# Designing a minibinder for a mannitol-specific enzyme IIA

The target is the mannitol-specific phosphotransferase enzyme IIA component from Bacillales, or possibly one domain of it. Its site combines helices and neighboring loops, with nonpolar side chains set among polar and charged ones.

Target sequence: MKMLSKEKIILNGKAKDKYEAVRMAGKLLVDAGHVAPEYVDKMLEREEIVSTYMGGGLAIPHGTKEAKNLIFSTGLSVVRFPEGVDFGGDEPAFIVIGIAAAGGDHMEVLTNVAMIFTEESNLERIMNAATEEEIADILEGGM

Starting binder, 70 residues long: MSLEEKYKEALEIFKELRKYRDLLSPMQQVIMDGAIEYYGDEELSEESREFIISAAKEAYEKIQEYLKSR

Computed backbone of the complex, before any changes:
């Protein structure tokens, strides 16, 4: 099962705030057919409850648990922000990964993403990537 | 202990650590919140369970260090 593809990755995103960043990541999931358009609103709601910033320049926006009916298939989106976006943490978010997790996949996907980013060099590798395919390879290599 | 028993212990640790949530790292907070909310609803790989077990142990040690230094 292909979690990432180049149409779900933006190499050089710009956003004025975290809400714009979340909408960008959510739109990629909508356009790829992973979620209904309403899922983006649930991602914004989830971010408001408590931020999805994970530290180390990474945020992982996803919908509330009750939004599961809006998810058609498991998939990820990635927006790289070379200039960073403030998610309220000690550092800006440079990588924003949108998560759609269907069929009981939520914790598996979340932990796989977390495991990739416990290796500090992986953020650097992603920030230095020249292509969407390189980002996909790095993330799928950890999944 | 079996992997399943260690995983259940990790969940109990996280439940106790909720009152110290603001002292946990952002990653620890996300893992803790998810593990508690989705327990019993999903099947997890052994690797994911081991990651969650390790995360709970690290969070517990961080809080013990905080309490000792207080």
């Amino acid at each position: 099962m292909k979690m990432l593809s180049k149409e779900k990755i933006i190499l050089n995103g710009k956003a004025k705030d975290k809400y714009e960043a979340v909408r960008m990541a959510g739109k990629l999931l909508v356009d790829a057919g992973h979620v209904a358009p309403e899922y983006v609103d649930k991602m914004l709601e989830r971010e408001e409850i408590v931020s999805t910033y994970m530290g180390g320049g990474l945020a992982i926006p996803h919908g509330t648990k009750e939004a599961k009916n809006l998810i058609f298939s498991t998939g990820l989106s990635v927006v790289r922000f070379p200039e960073g976006v403030d998610f309220g943490g000690d550092e800006p978010a440079f990588i924003v990964i949108g998560i759609a997790a269907a069929g009981g996949d939520h914790m598996e996907v979340l932990t796989n993403v977390a495991m990739i980013f416990t290796e500090e060099s992986n953020l650097e590798r992603i920030m230095n990537a020249a292509t969407e395919e390189e980002i996909a390879d790095i993330l799928e290599g950890g999944m | 202990m079996s992997l399943e028993e260690k995983y259940k212990e990790a969940l109990e640790i996280f439940k106790e650590l909720r009152k110290y949530r603001d002292l946990l790292s952002p990653m620890q907070q996300v893992i803790m919140d998810g593990a508690i909310e989705y327990y019993g609803d999903e099947e997890l790989s052994e690797e994911s369970r081991e990651f969650i077990i390790s995360a709970a142990k690290e969070a517990y040690e961080k809080i013990q260090e905080y309490l000792k230094s207080r």

All structures and binding effects here come from computation, not measurement. Each mutant is compared with the parent sequence, the best design up to that point.

## 1. What do P26I, Q29R and D33E do in helix 2?

The mutant is predicted to bind worse and is dropped. Ile26 trades the target's Tyr53 for Phe117, and Arg29 gains a hydrogen bond to the target's Met54 backbone. However, the binder shifts, and its Met27 and Glu37 lose backbone hydrogen bonds to target Met54 and Lys65, which may outweigh the gains.

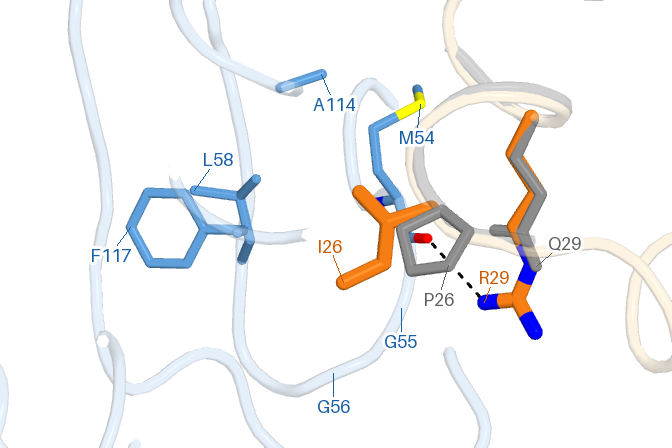
P26I and Q29R near target Met54, Gly55 and Phe117, with old side chains overlaid in gray, new ones in orange and target residues in blue. In every panel, a dashed line is a polar contact in that particular model; the text goes by what most predictions agree on, which may be fewer bonds.

## 2. How does the binder fare with G34V and E42D?

It underperforms badly in silico. In the binder's loop, Asp42 keeps the glutamate's contacts. Val34 reaches target Leu110, while binder Val30 loses that contact, so added bulk on helix 2 may crowd the interface.

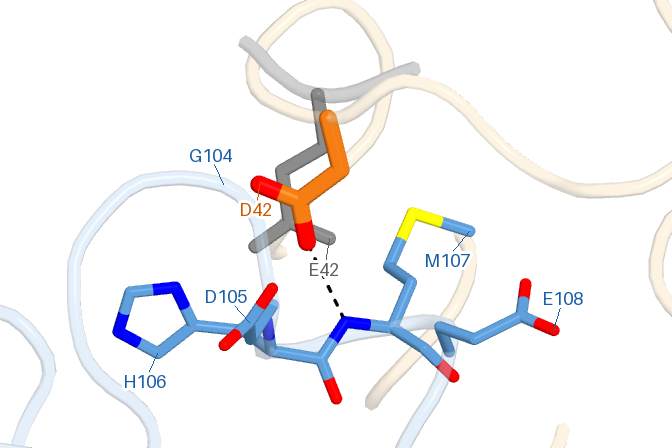
E42D beside target Gly104, His106 and Met107.

## 3. What comes of Y38F, D41E and E42L?

Predicted binding is weaker, so the starting design remains the parent sequence. Phe38 keeps the tyrosine's contacts, but Leu42 loses the hydrogen bonds to the backbone of target His106 and Met107. Glu41 takes them over, giving up the aspartate's salt bridge with target Lys65, perhaps a poor exchange.

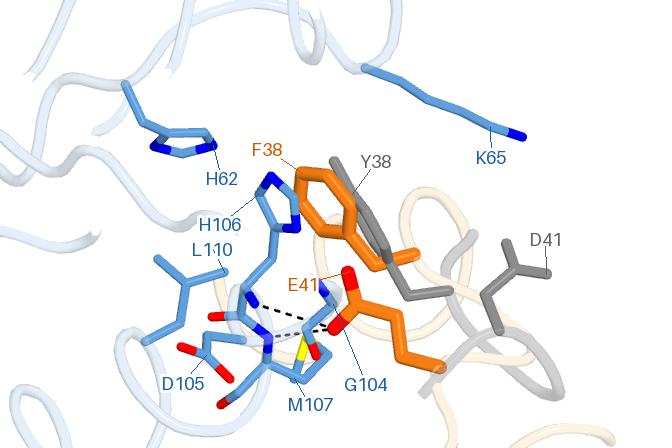
Y38F and D41E near target Lys65, His106 and Met107.

## 4. What happens with P26I, V30I and S48L?

This mutant is predicted to bind better and becomes the parent sequence. The binder repositions, and Ile26 makes a backbone hydrogen bond to target Glu120. The larger Ile30 keeps target Met54 and Leu110 and adds Ile60 and Ala114. On helix 3, Leu48 rests against target Glu108 and Thr111, where serine made hydrogen bonds. Fuller nonpolar packing plausibly helps, though no single change can be credited.

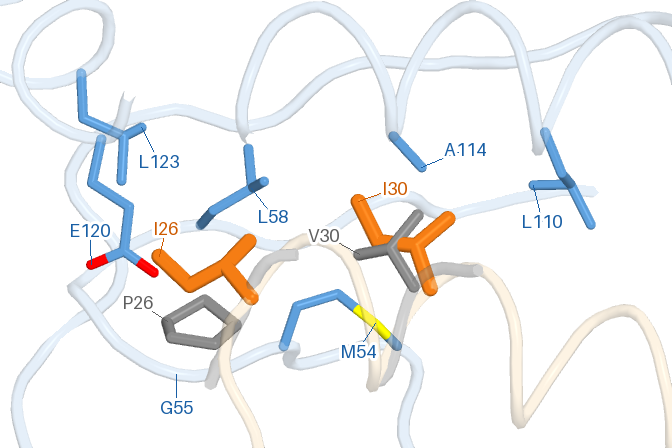
P26I and V30I near target Met54, Leu110 and Glu120, with the old binder overlaid on the new pose.

## 5. What is the effect of I26Y and F51W?

The mutant is predicted to bind far worse and cannot be placed reliably. In the parent sequence, Ile26 lies against target Gly55 and Glu120, and Phe51 against target Thr111 and Met115. One or both replacements may be too bulky.

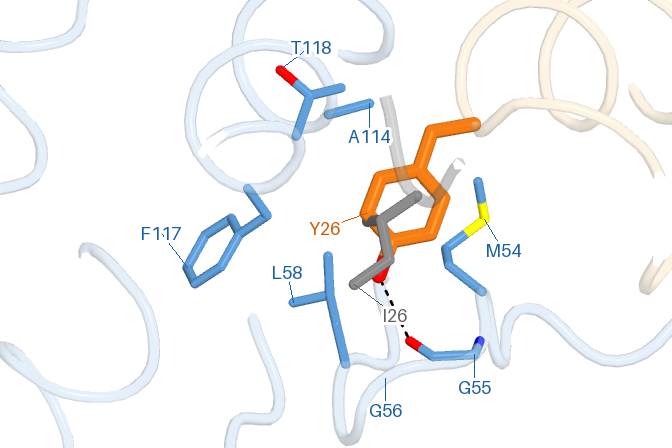
I26Y near target Gly55, Leu58 and Phe117.

## 6. How do Q29P and E42D affect the design?

Predicted binding is much weaker, and the binder's position is uncertain. Gln29 had touched target Met54, while Glu42 had hydrogen-bonded to target His106 and Met107. Proline may distort helix 2, and aspartate has less reach than glutamate.

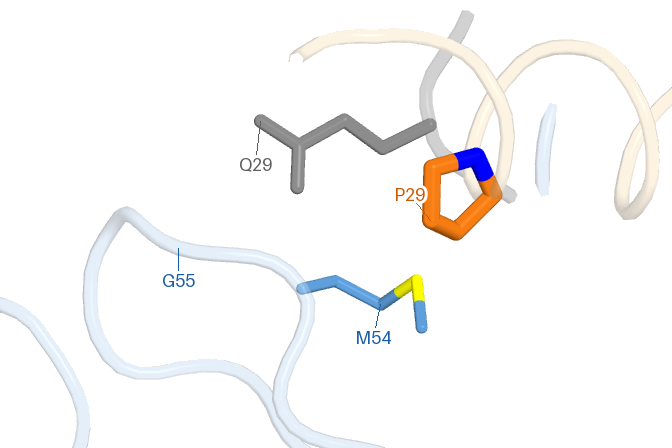
Q29P, overlaid on the parent's pose, beside target Met54 and Gly55.

## 7. What about A35L and F51M?

The mutant performs about the same in silico and is not kept. Leu35, like the alanine, only grazes target Met107. Met51 holds on to target Met115 but loses Thr111, suggesting some tolerance for another nonpolar side chain here.

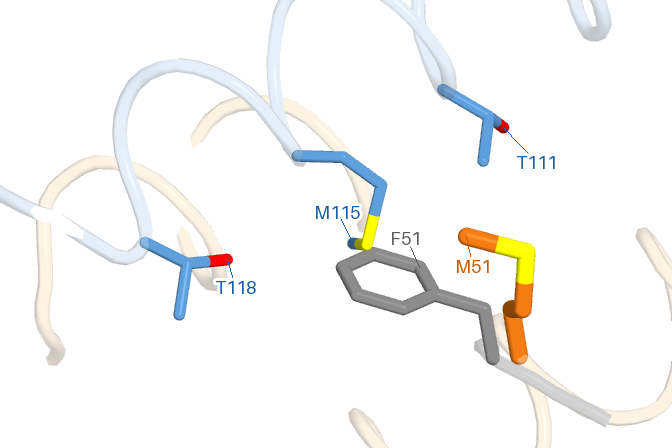
F51M near target Thr111, Met115 and Thr118.

## 8. Where do Q29N, E37F and E42D lead?

They give a mutant that underperforms by a wide margin in silico, with no dependable complex. Glu37 had formed a salt bridge with target Arg46 and a hydrogen bond to His62, which a phenylalanine side chain cannot supply. Shortening binder residues 29 and 42 may also cost contacts around target Met54 and His106.

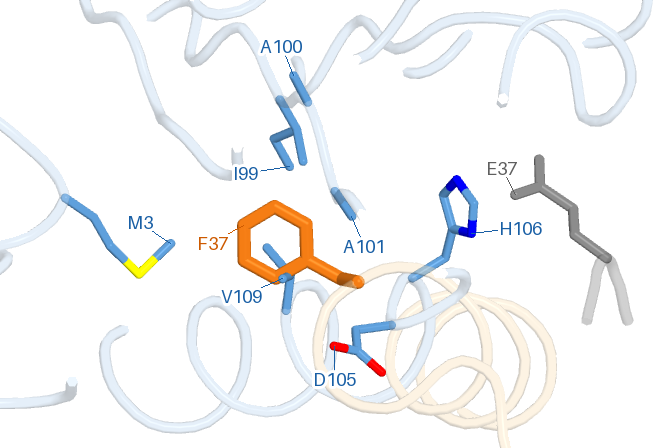
E37F, overlaid on the parent's pose, with target Ile99, Asp105 and His106.

## 9. What follows from I31F and L48S?

The binder is predicted to bind far more weakly, and its placement is unresolved. Ile31 had nestled against target Met107, Thr111 and Ala114, where a rigid ring may not fit. Restoring Ser48 also removes the leucine that covered target Glu108 and Thr111.

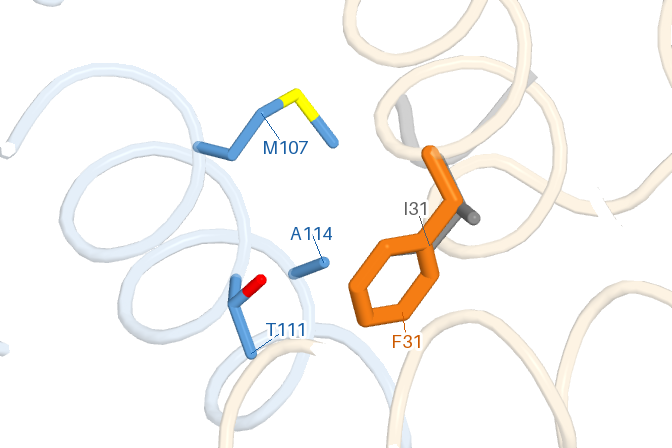
I31F beside target Met107, Thr111 and Ala114.

## 10. How does the pair D33Q and E42D perform?

It is predicted to bind much worse. Gln33 reaches target Arg46, but Asp42 keeps none of the glutamate's steady contacts with target residues Gly104 to Met107. The binder moves, and its Ile26 leaves target Glu120. The shorter acid may anchor the loop less securely.

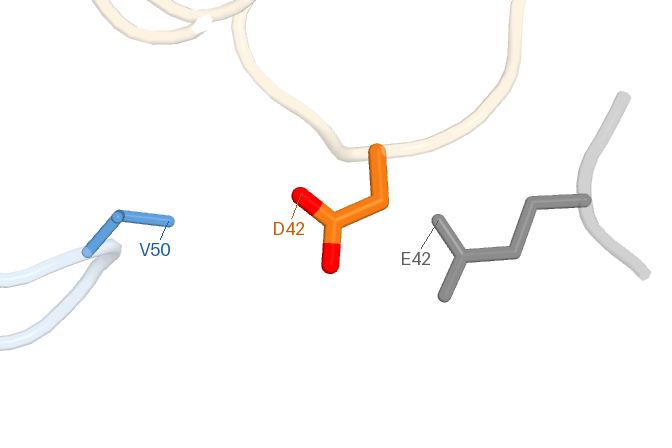
E42D with target Val50, the old binder overlaid on the new pose.

## 11. What do Q29R and D33E do in the current parent sequence?

The mutant outperforms it in silico, and both changes are carried forward. Arg29 keeps the glutamine's contact with target Met54 and adds a hydrogen bond to its backbone, a possible source of the gain. Glu33, like the aspartate, only brushes that methionine. This design differs from the first mutant only by V30I and S48L, which shows how much context matters.

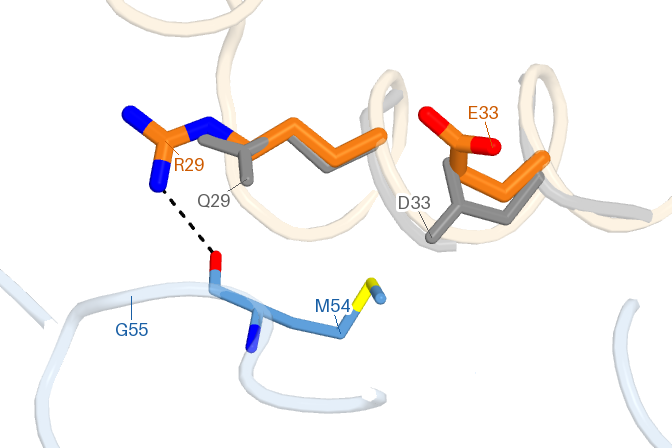
Q29R and D33E near target Met54 and Gly55.

## 12. What results from M27I, R29Q and E42N?

The mutant is predicted to bind far worse. Ile27 and Gln29 preserve their predecessors' contacts, but Asn42 touches only target Gly104, losing the hydrogen bonds to His106 and Met107. That loss probably matters, although the binder's backbone bonds to target Glu120 and Lys65 disappear too.

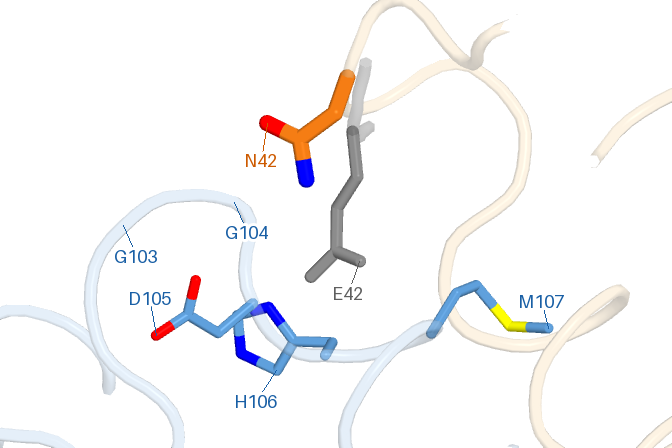
E42N beside target Gly104, His106 and Met107.

## 13. How do R21K, I30A and E37K play out?

This mutant greatly underperforms in silico and yields no trustworthy arrangement. Arg21, on helix 1, had hydrogen-bonded to the target's Tyr53 backbone. Ala30 likely underfills the hollow between target Met54, Ile60 and Leu110, while Lys37 may repel target Arg46, the glutamate's former partner.

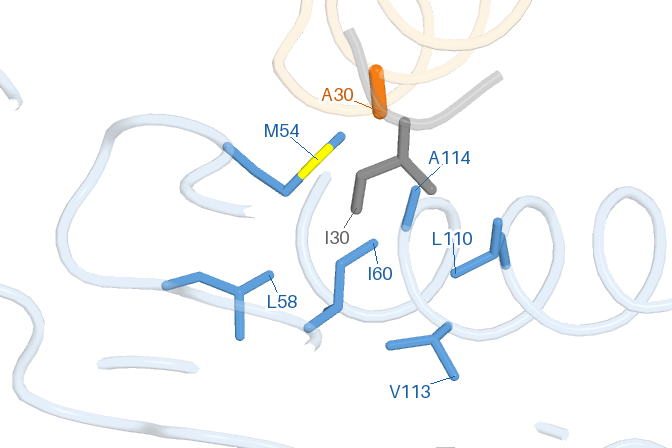
I30A among target Met54, Ile60, Leu110 and Ala114.

## 14. What if the changes are R21H, I26M and R29Y?

Predicted binding is far weaker, and the new contacts cannot be read reliably. The original residues all met the target loop from Tyr53 to Gly55. Histidine and tyrosine may be unable to reach its backbone as the long, flexible arginines did.

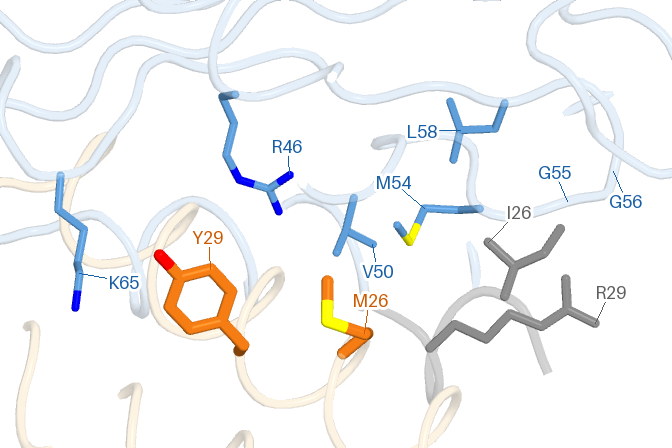
I26M and R29Y, overlaid on the parent's pose, near target Val50, Met54 and Gly55.

## 15. How does the design respond to L11V, M27S and S54K?

It is predicted to bind more tightly and becomes the parent sequence. Where Met27 simply lay against target Ala114 and Thr118, the small Ser27 hydrogen-bonds to the alanine's backbone and to the threonine. Binder residues 11 and 54 make no lasting target contact before or after, so Ser27 offers the most direct explanation, but its effect is not isolated.

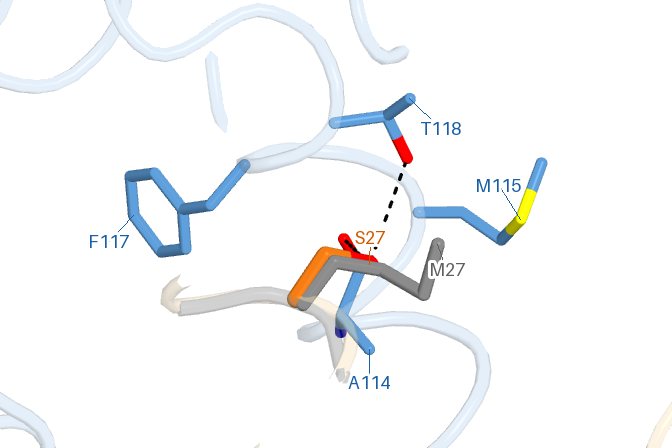
M27S beside target Ala114 and Thr118.

## 16. What do I31P and E42L bring?

The mutant is predicted to bind much worse and is discarded. Leu42 touches target Met107 but makes none of the glutamate's hydrogen bonds. Pro31 still meets target Ala114, yet binder Ser27 loses its hold on that residue, possibly because proline disturbs helix 2.

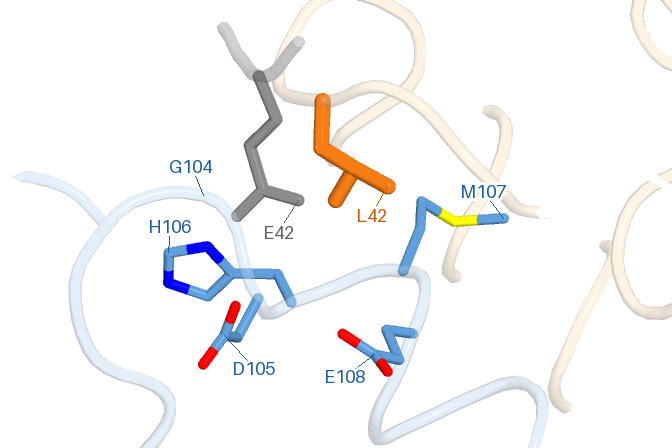
E42L near target His106, Met107 and Glu108.

## Which design comes out ahead?

Mutant 15 does, carrying L11V, P26I, M27S, Q29R, V30I, D33E, S48L and S54K. It is predicted to bind far better than the starting design, with a confidently modelled interface.

Final sequence: MSLEEKYKEAVEIFKELRKYRDLLSISQRIIMEGAIEYYGDEELSEELREFIIKAAKEAYEKIQEYLKSR

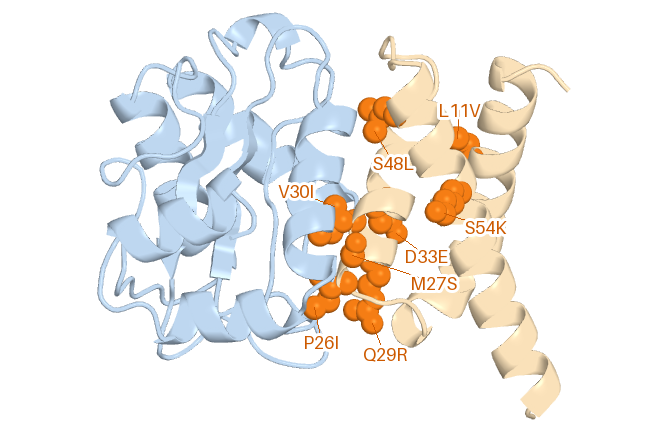
The final complex, with the target in pale blue, the binder in pale orange and side chains that differ from the start as orange spheres.

## What does this target want from a binder?

The predictions favor a nonpolar center, with binder Ile30 against target Met54, Ile60 and Leu110, flanked by binder Ile26 and Ile31. On helix 3, Leu48 and Phe51 cover target Thr111 and its neighbors.

Around this center, they favor well-placed polar groups. Binder Arg21 and Arg29 reach the backbone of target Tyr53 and Met54, and binder Ser27 bonds to target Ala114 and Thr118. Acids at binder positions 37 and 41 pair with target Arg46 and Lys65, while binder Glu42 holds the backbone of target His106 and Met107.

Every mutant replacing Glu42 underperforms in silico, as do those with new prolines within helix 2, aromatic rings at binder positions 26 or 31, alanine at 30 or no acid at 37. These changes always come with others, so the advice to avoid each is an inference.